Biochemist: The target is immunity protein Imm6, from Alphaproteobacteria.

Target sequence: MTLRAELTALPPREQARRLTSVAASLVAKIEQSEPHAREAEAALAAIRAWGDGGHLTGRYFCDLIYSDDEHGTLRRLSEAAGKASEGAWNALTTTAMYVAWLVYQETGEPMPSDVNEVGEDSLDLLDEQLAKLG

Starting minibinder: SEMGRYSLRALAFFLNMLLEHKNKKLKEAREALKKEGTEEIEKKIKELIDKIKRVLDKFKEYIDYHEANGADPKEIEYQKKKHDEYEKQMNQ

Predicted starting complex, target first:
């Protein structure tokens, strides 16, 4: 069964709950070579908090992902290019962006154009990313 | 503006991942169509092309915005090249 088939039948908060386990395993994989990966831990904490009923904004998730400085998961993914942790950073970033998409839909915040293109198709991408990790 | 909130490099990175994945799925669907053309496969191809076009349009909007607002010309050239590559893949 694919992530799309499994998750899209669930309420958004429950989808994030299920994705918390995925995110946790990815953070653990990153930390095998990058101890105390703060950006990965922050993304996991946000996914978990929202899945558990927290009141977070889509903007908060986007800042965790897209931050221009040294604090975004995309910055860390760029630095992981060609390294053992690259695959896990890819999957964690995709997971966080999917949850951001869920959060925007619930909060009613104006959804950014790039987030609007995430959609359920990104779960297919995530499935492929996770398969490559083994 | 929302387009100016983050660097072009950051915004483009995820869009590039989406485009790469969708073009892969489009290529697979086109191969399947050649082998056994069905209405289901034709519908899937049409939906993929529409989605890729939307992502390409957003990518172009971000490129144009950041170019107009002083982003590094080398980064602009790189991202325009990526955009054109994905568009070419979508078209065949």
């Amino acid at each position: 069964m694919t992530l799309r088939a499994e998750l899209t039948a669930l309420p958004p908060r429950e989808q994030a709950r299920r994705l918390t386990s995925v995110a946790a395993s990815l953070v653990a994989k990153i930390e095998q070579s990058e101890p105390h990966a703060r950006e990965a831990e922050a993304a996991l904490a946000a996914i978990r908090a929202w899945g558990d009923g927290g009141h977070l904004t889509g903007r908060y998730f986007c800042d965790l992902i897209y931050s221009d400085d040294e604090h975004g998961t995309l910055r860390r993914l760029s630095e992981a290019a060609g390294k053992a942790s690259e695959g896990a950073w890819n999957a964690l970033t995709t997971t966080a962006m999917y949850v951001a998409w869920l959060v925007y839909q619930e909060t009613g915040e104006p959804m950014p154009s790039d987030v609007n293109e995430v959609g359920e198709d990104s779960l297919d991408l995530l499935d492929e990313q996770l398969a490559k990790l083994g | 503006s929302e387009m100016g909130r983050y660097s072009l490099r950051a915004l483009a990175f995820f869009l590039n991942m989406l485009l790469e994945h969708k073009n892969k799925k489009l290529k697979e669907a086109r191969e399947a169509l050649k082998k056994e053309g069905t209405e289901e496969i034709e519908k899937k191809i049409k939906e993929l092309i529409d989605k890729i076009k939307r992502v390409l349009d957003k990518f172009k909007e971000y490129i144009d915005y950041h170019e107009a607002n002083g982003a590094d010309p080398k980064e602009i050239e790189y991202q325009k090249k990526k955009h054109d590559e994905y568009e070419k893949q979508m078209n065949q």

Structural biologist: Every structure and every gain, loss or neutral effect here is a computational estimate, not a measurement.

Biochemist: What does F14Y/K51R do to the binder?

Structural biologist: Predicted binding is reduced. In helix 1, F14 nestles against target T94, M97 and V118; tyrosine touches L74 and M97 instead, perhaps because its hydroxyl suits that largely nonpolar patch poorly. In helix 2, R51 switches its salt bridge from target D121 to E117.

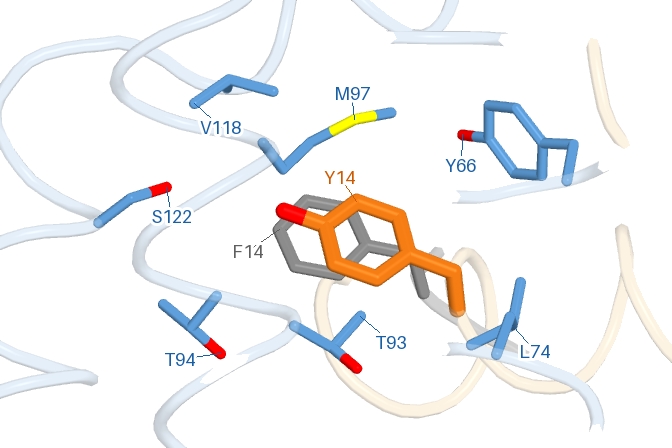
F14Y near target L74, T94, M97 and V118, with the old side chain gray, the new one orange and target residues blue. The close-ups each come from a single predicted structure, whose polar contacts are dashed; some don't hold up in repeat predictions, and the text doesn't count them.

Biochemist: And Y6K/H21R?

Structural biologist: The predicted effect is strongly negative. Y6, in the N-terminal loop, lies against target C62, Y66 and S67 and hydrogen-bonds to D63, while H21 in helix 1 hydrogen-bonds to target E128. With both replaced, no reliable binding arrangement emerges.

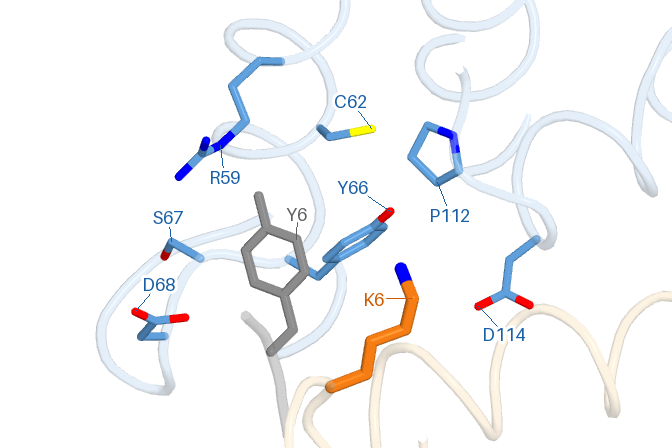
Y6K with target C62, Y66 and S67.

Biochemist: What about S1N/L11N/Q79Y?

Structural biologist: It is predicted to be highly beneficial and becomes the current lead. In helix 1, L11 rests on target Y66, whereas N11 hydrogen-bonds to target D114. Binder K58 also gains a salt bridge to target E117. Binder positions 1, at the terminus, and 79, in helix 3, make no lasting contact before or after, though credit cannot be divided here.

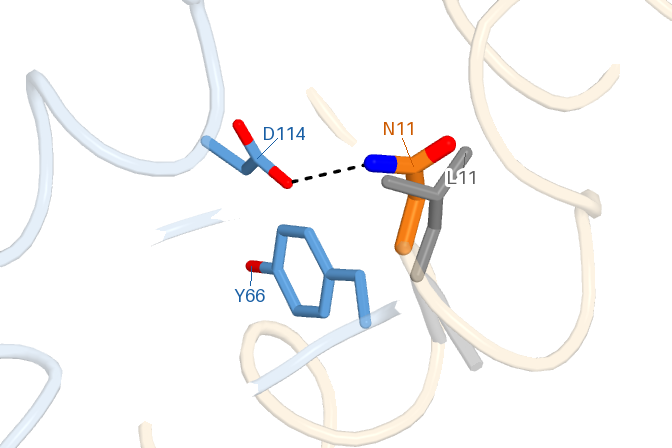
L11N with target Y66 and D114.

Biochemist: Suppose we add E2D/M17K?

Structural biologist: Predicted binding is improved, making this the current lead. M17 in helix 1 only grazes the target, but lysine's amino group hydrogen-bonds to target N90. In the loop, D2 loses a faint touch on target R59. Binder R9 gains a salt bridge to target E79, although N11 loses its hydrogen bond.

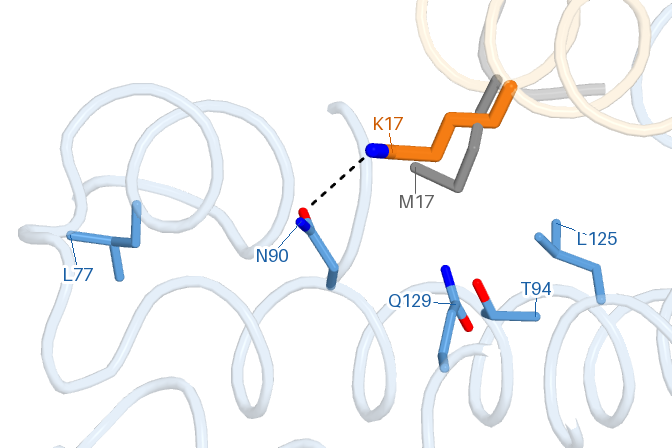
M17K with target N90, T94 and L125.

Biochemist: How does R5F/R54Y/E61L compare?

Structural biologist: It is expected to be a much weaker binder. Loop residue R5 and helix 2 residue R54 form salt bridges with target D63 and E117. The rings touch R59 and E117 but cannot pair charges, a likely cost. L61, in helix 2, loses a marginal contact with target S113.

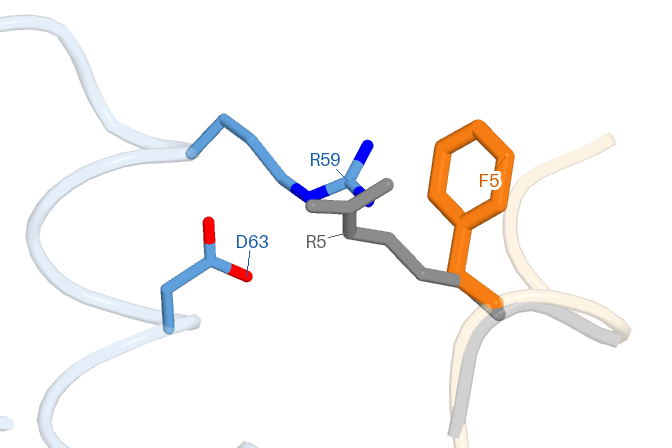
R5F with target R59 and D63.

Biochemist: What happens with A10N/N11Q/F13K in helix 1?

Structural biologist: That is predicted to be deleterious. N10 adds hydrogen bonds to target D68 and the Y66 backbone, and Q11 merely brushes Y66. F13 lies against target Y66, R75, E79 and T93, whereas lysine moves to L74, L77 and S78. Binder R9 loses its salt bridge too, so the new bonds apparently do not compensate.

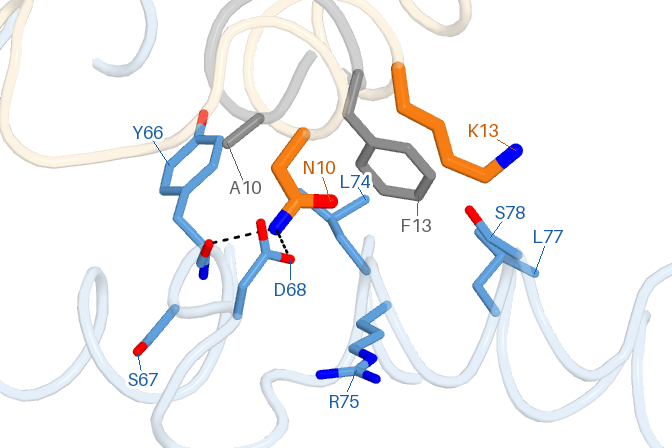
F13K and A10N with target Y66, D68, L74 and R75.

Biochemist: And F13E/K17V/E61S?

Structural biologist: It is predicted to be very harmful. E13 abandons the ring's contacts, possibly repelled by target E79. Valine at 17 cannot hydrogen-bond to target N90, S61 stays clear of the target, and binder R9 again loses its salt bridge.

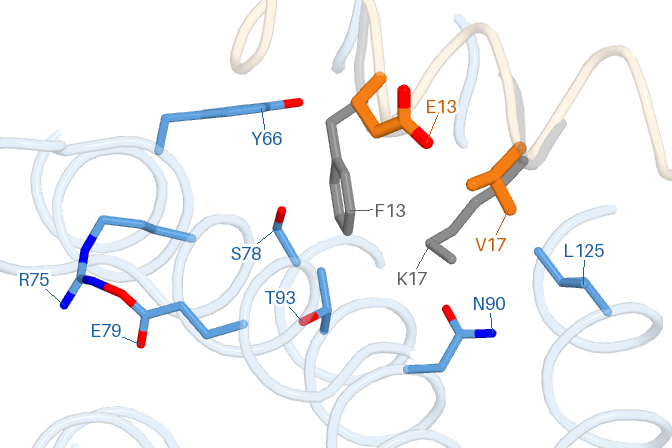
F13E and K17V with target Y66, E79 and N90.

Biochemist: Where does Y6Q/N11D land?

Structural biologist: It is predicted to be roughly neutral, so the current lead stays. Q6 replaces tyrosine's contacts with hydrogen bonds to target D68 and the Y66 backbone, while binder R5 swaps target D63 for D114. The loop seems to find a comparable grip. D11, like N11, only skims target D114.

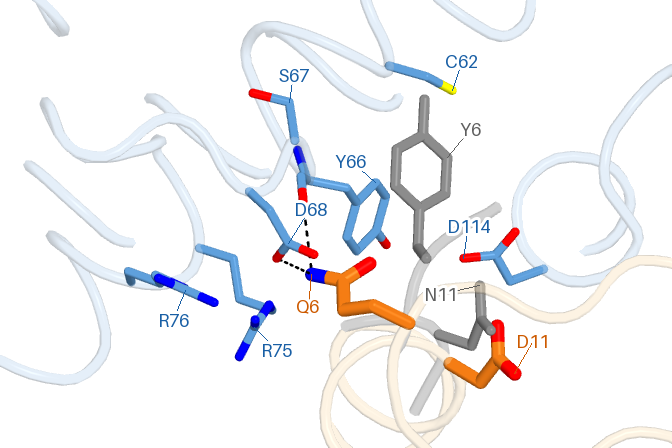
Y6Q and N11D with target Y66, D68 and D114.

Biochemist: What of S7Y/K22Y/R54N?

Structural biologist: The predicted effect is negative. In the loop, Y7 leans on target D68, which serine hardly reaches. In helix 1, Y22 turns a salt bridge with target D121 into a hydrogen bond, and N54 gives up the bridge to target E117. Lost charge pairing probably outweighs the added surface.

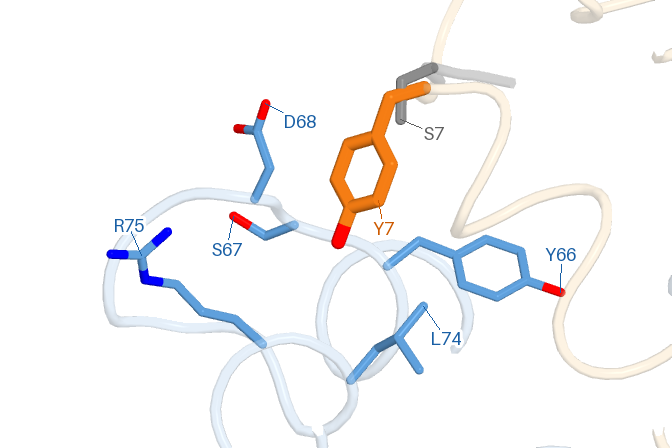
S7Y with target Y66, S67 and D68.

Biochemist: How about R9W/V55Y?

Structural biologist: Predicted binding is sharply reduced. Early in helix 1, W9 settles against target L74 and S78, forfeiting the salt bridge to E79. In helix 2, V55 rests on target E117, while tyrosine hydrogen-bonds to D121 instead. Binder Y6 also loses contacts, suggesting that the bulkier rings disturb the fit.

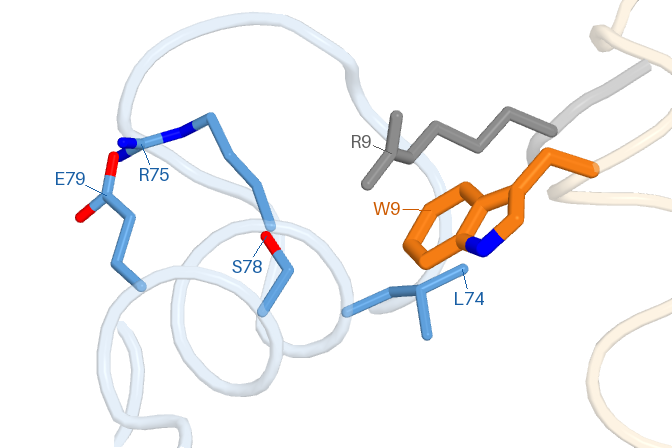
R9W with target L74, S78 and E79.

Biochemist: What does R5Y/Y6T do in the loop?

Structural biologist: It is expected to be a weaker binder. Y5 contacts target Y66 and T6 hydrogen-bonds to its backbone, but both let go of target D63. Unlike the arginine retained alongside Q6, tyrosine cannot form a replacement salt bridge, which may matter.

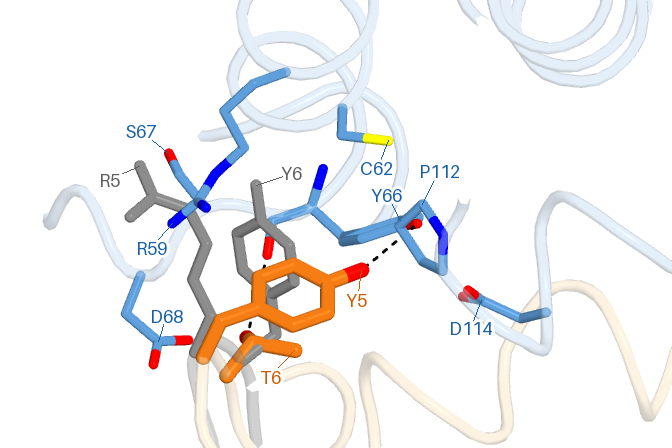
Y6T and R5Y with target C62, Y66 and S67.

Biochemist: And Y6S/K22R/K51H?

Structural biologist: That is predicted to be harmful. Small S6 scarcely reaches target D68, and the binder shifts position. R22 keeps the salt bridge to target D121, but H51, shorter than lysine and usually uncharged, loses its own.

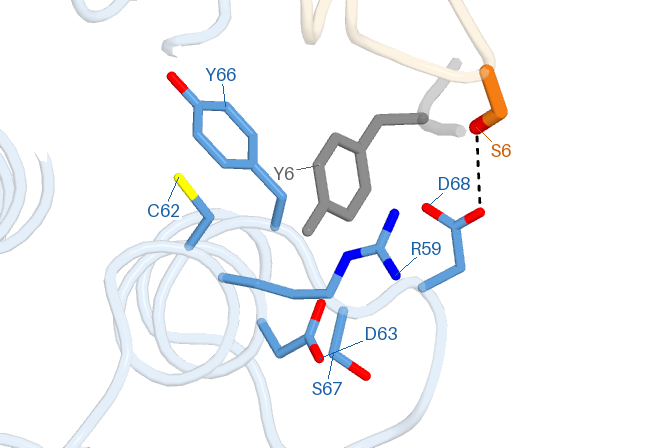
Y6S with target C62, D63, Y66 and D68.

Biochemist: What comes of K17Y/K25V/Y62R?

Structural biologist: It is predicted to be severely deleterious, with no dependable model of the complex. It replaces K17, which bonds to target N90; K25 in helix 1, paired with target E128; and Y62 in helix 2, which lies against and hydrogen-bonds to target S113 and D114. Their separate costs are unknown.

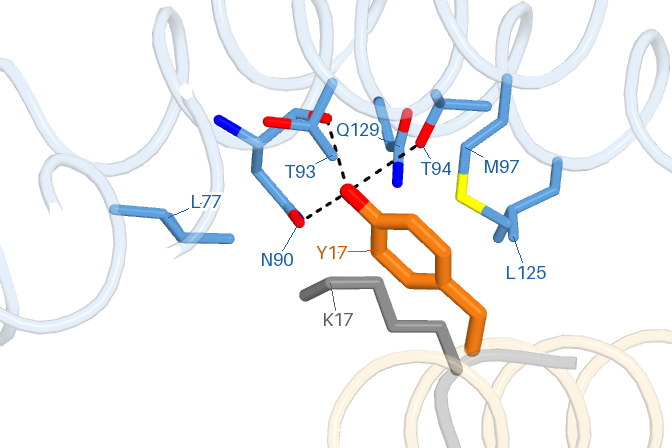
K17Y with target N90, T94 and L125.

Biochemist: How does S7L/R9K fare?

Structural biologist: The predicted effect is strongly negative. L7 sits against target D68, an unpromising partner for leucine. K9 retains its charge yet loses the bridge to target E79, so arginine's reach and shape may count. Binder Y6 and A10 also shed contacts.

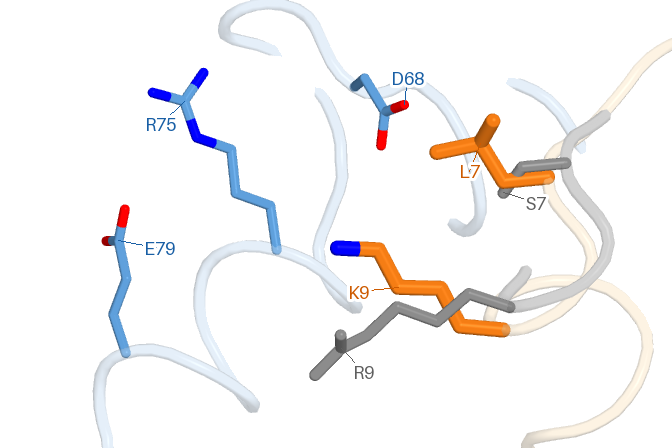
R9K and S7L with target D68, R75 and E79.

Biochemist: And R5H/N11D/K58Y?

Structural biologist: Predicted binding is reduced. H5 loses the salt bridge to target D63. In helix 2, Y58 still touches target S113 and E117 but lacks lysine's charge pairing. D11 remains peripheral and was tolerated alongside Q6, so the lost positive charges are likelier causes.

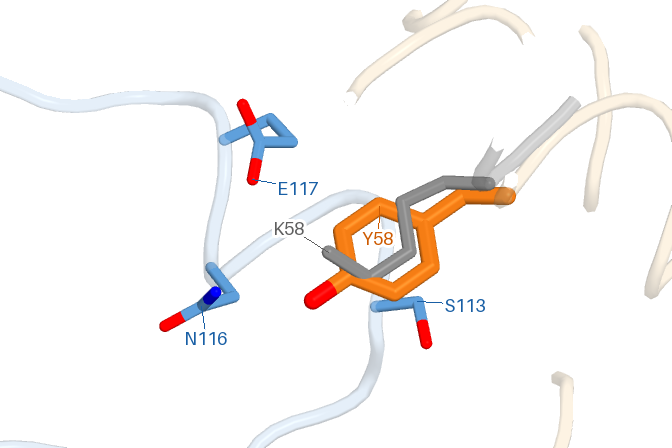
K58Y with target S113, N116 and E117.

Biochemist: What about D2E/Y79Q?

Structural biologist: Predicted binding is essentially unchanged, and the current lead stays. E2 just brushes target R59, and binder Q79 makes no stable contact. Since both restore starting residues, the earlier gains probably come from M17K and from L11N or S1N.

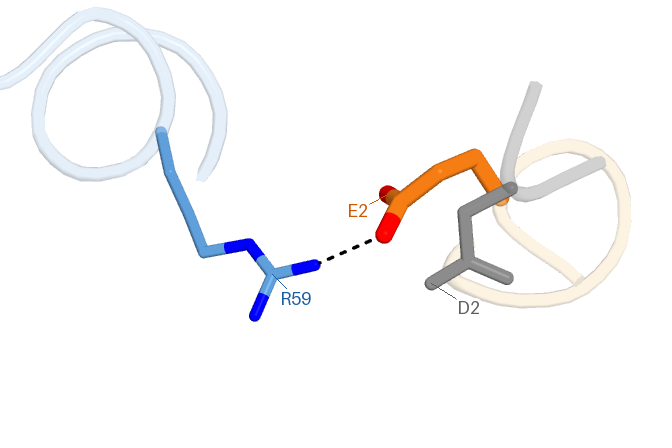
D2E with target R59.

Biochemist: And R9N/K22R/Y62G?

Structural biologist: It is predicted to be deleterious. R22 keeps its bridge to target D121 and adds backbone hydrogen bonds at E117 and V118. However, N9 no longer reaches target E79 and G62 leaves target S113 and D114, losses that seem to dominate.

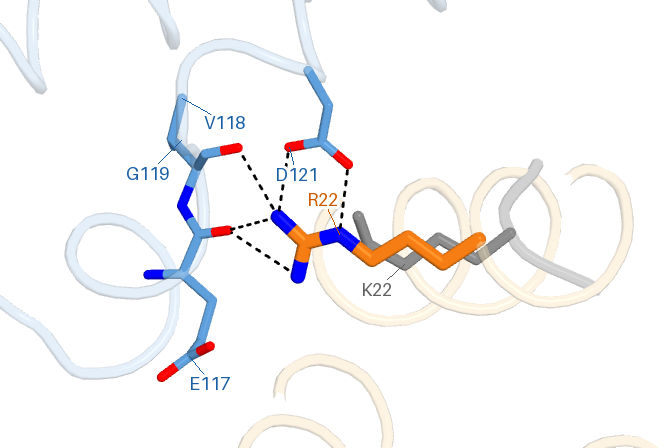
K22R with target E117, V118 and D121.

Biochemist: Which design is best overall?

Structural biologist: The one carrying S1N/E2D/L11N/M17K/Q79Y, expected to be a much stronger binder than the start: NDMGRYSLRANAFFLNKLLEHKNKKLKEAREALKKEGTEEIEKKIKELIDKIKRVLDKFKEYIDYHEANGADPKEIEYYKKKHDEYEKQMNQ

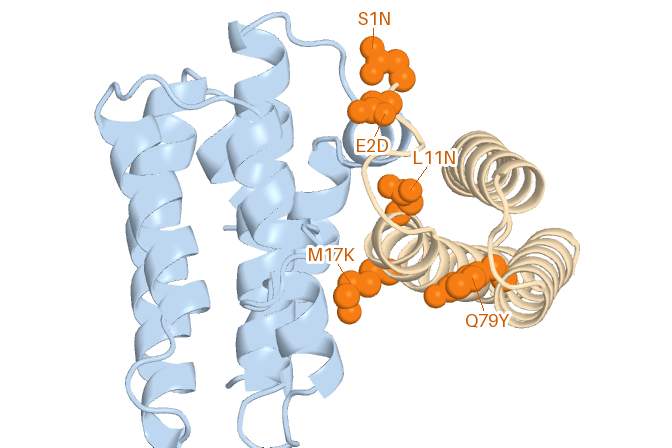
The final complex, with the target pale blue, the binder pale orange and changed side chains as orange spheres.

Biochemist: So what does this target want from a binder?

Structural biologist: The predictions favor positive side chains facing its acidic surface: binder R5 at target D63, R9 at E79, K22 and K51 at D121, K24 and K25 at E128, and R54 and K58 at E117. They favor phenylalanine at binder 13, beside target Y66, and at 14, against target M97 and V118. Binder K17, H21 and Y62 supply hydrogen bonds to target N90, E128 and the S113/D114 patch, respectively. Position 6 accepts tyrosine, or glutamine alongside D11, and position 11 seems to suit a small polar residue.

They disfavor trading salt bridges for aromatic rings, replacing R9 even with lysine, charging position 13, enlarging S7 and replacing Y62 with glycine or arginine. Because these mutations come in groups, each preference remains an inference.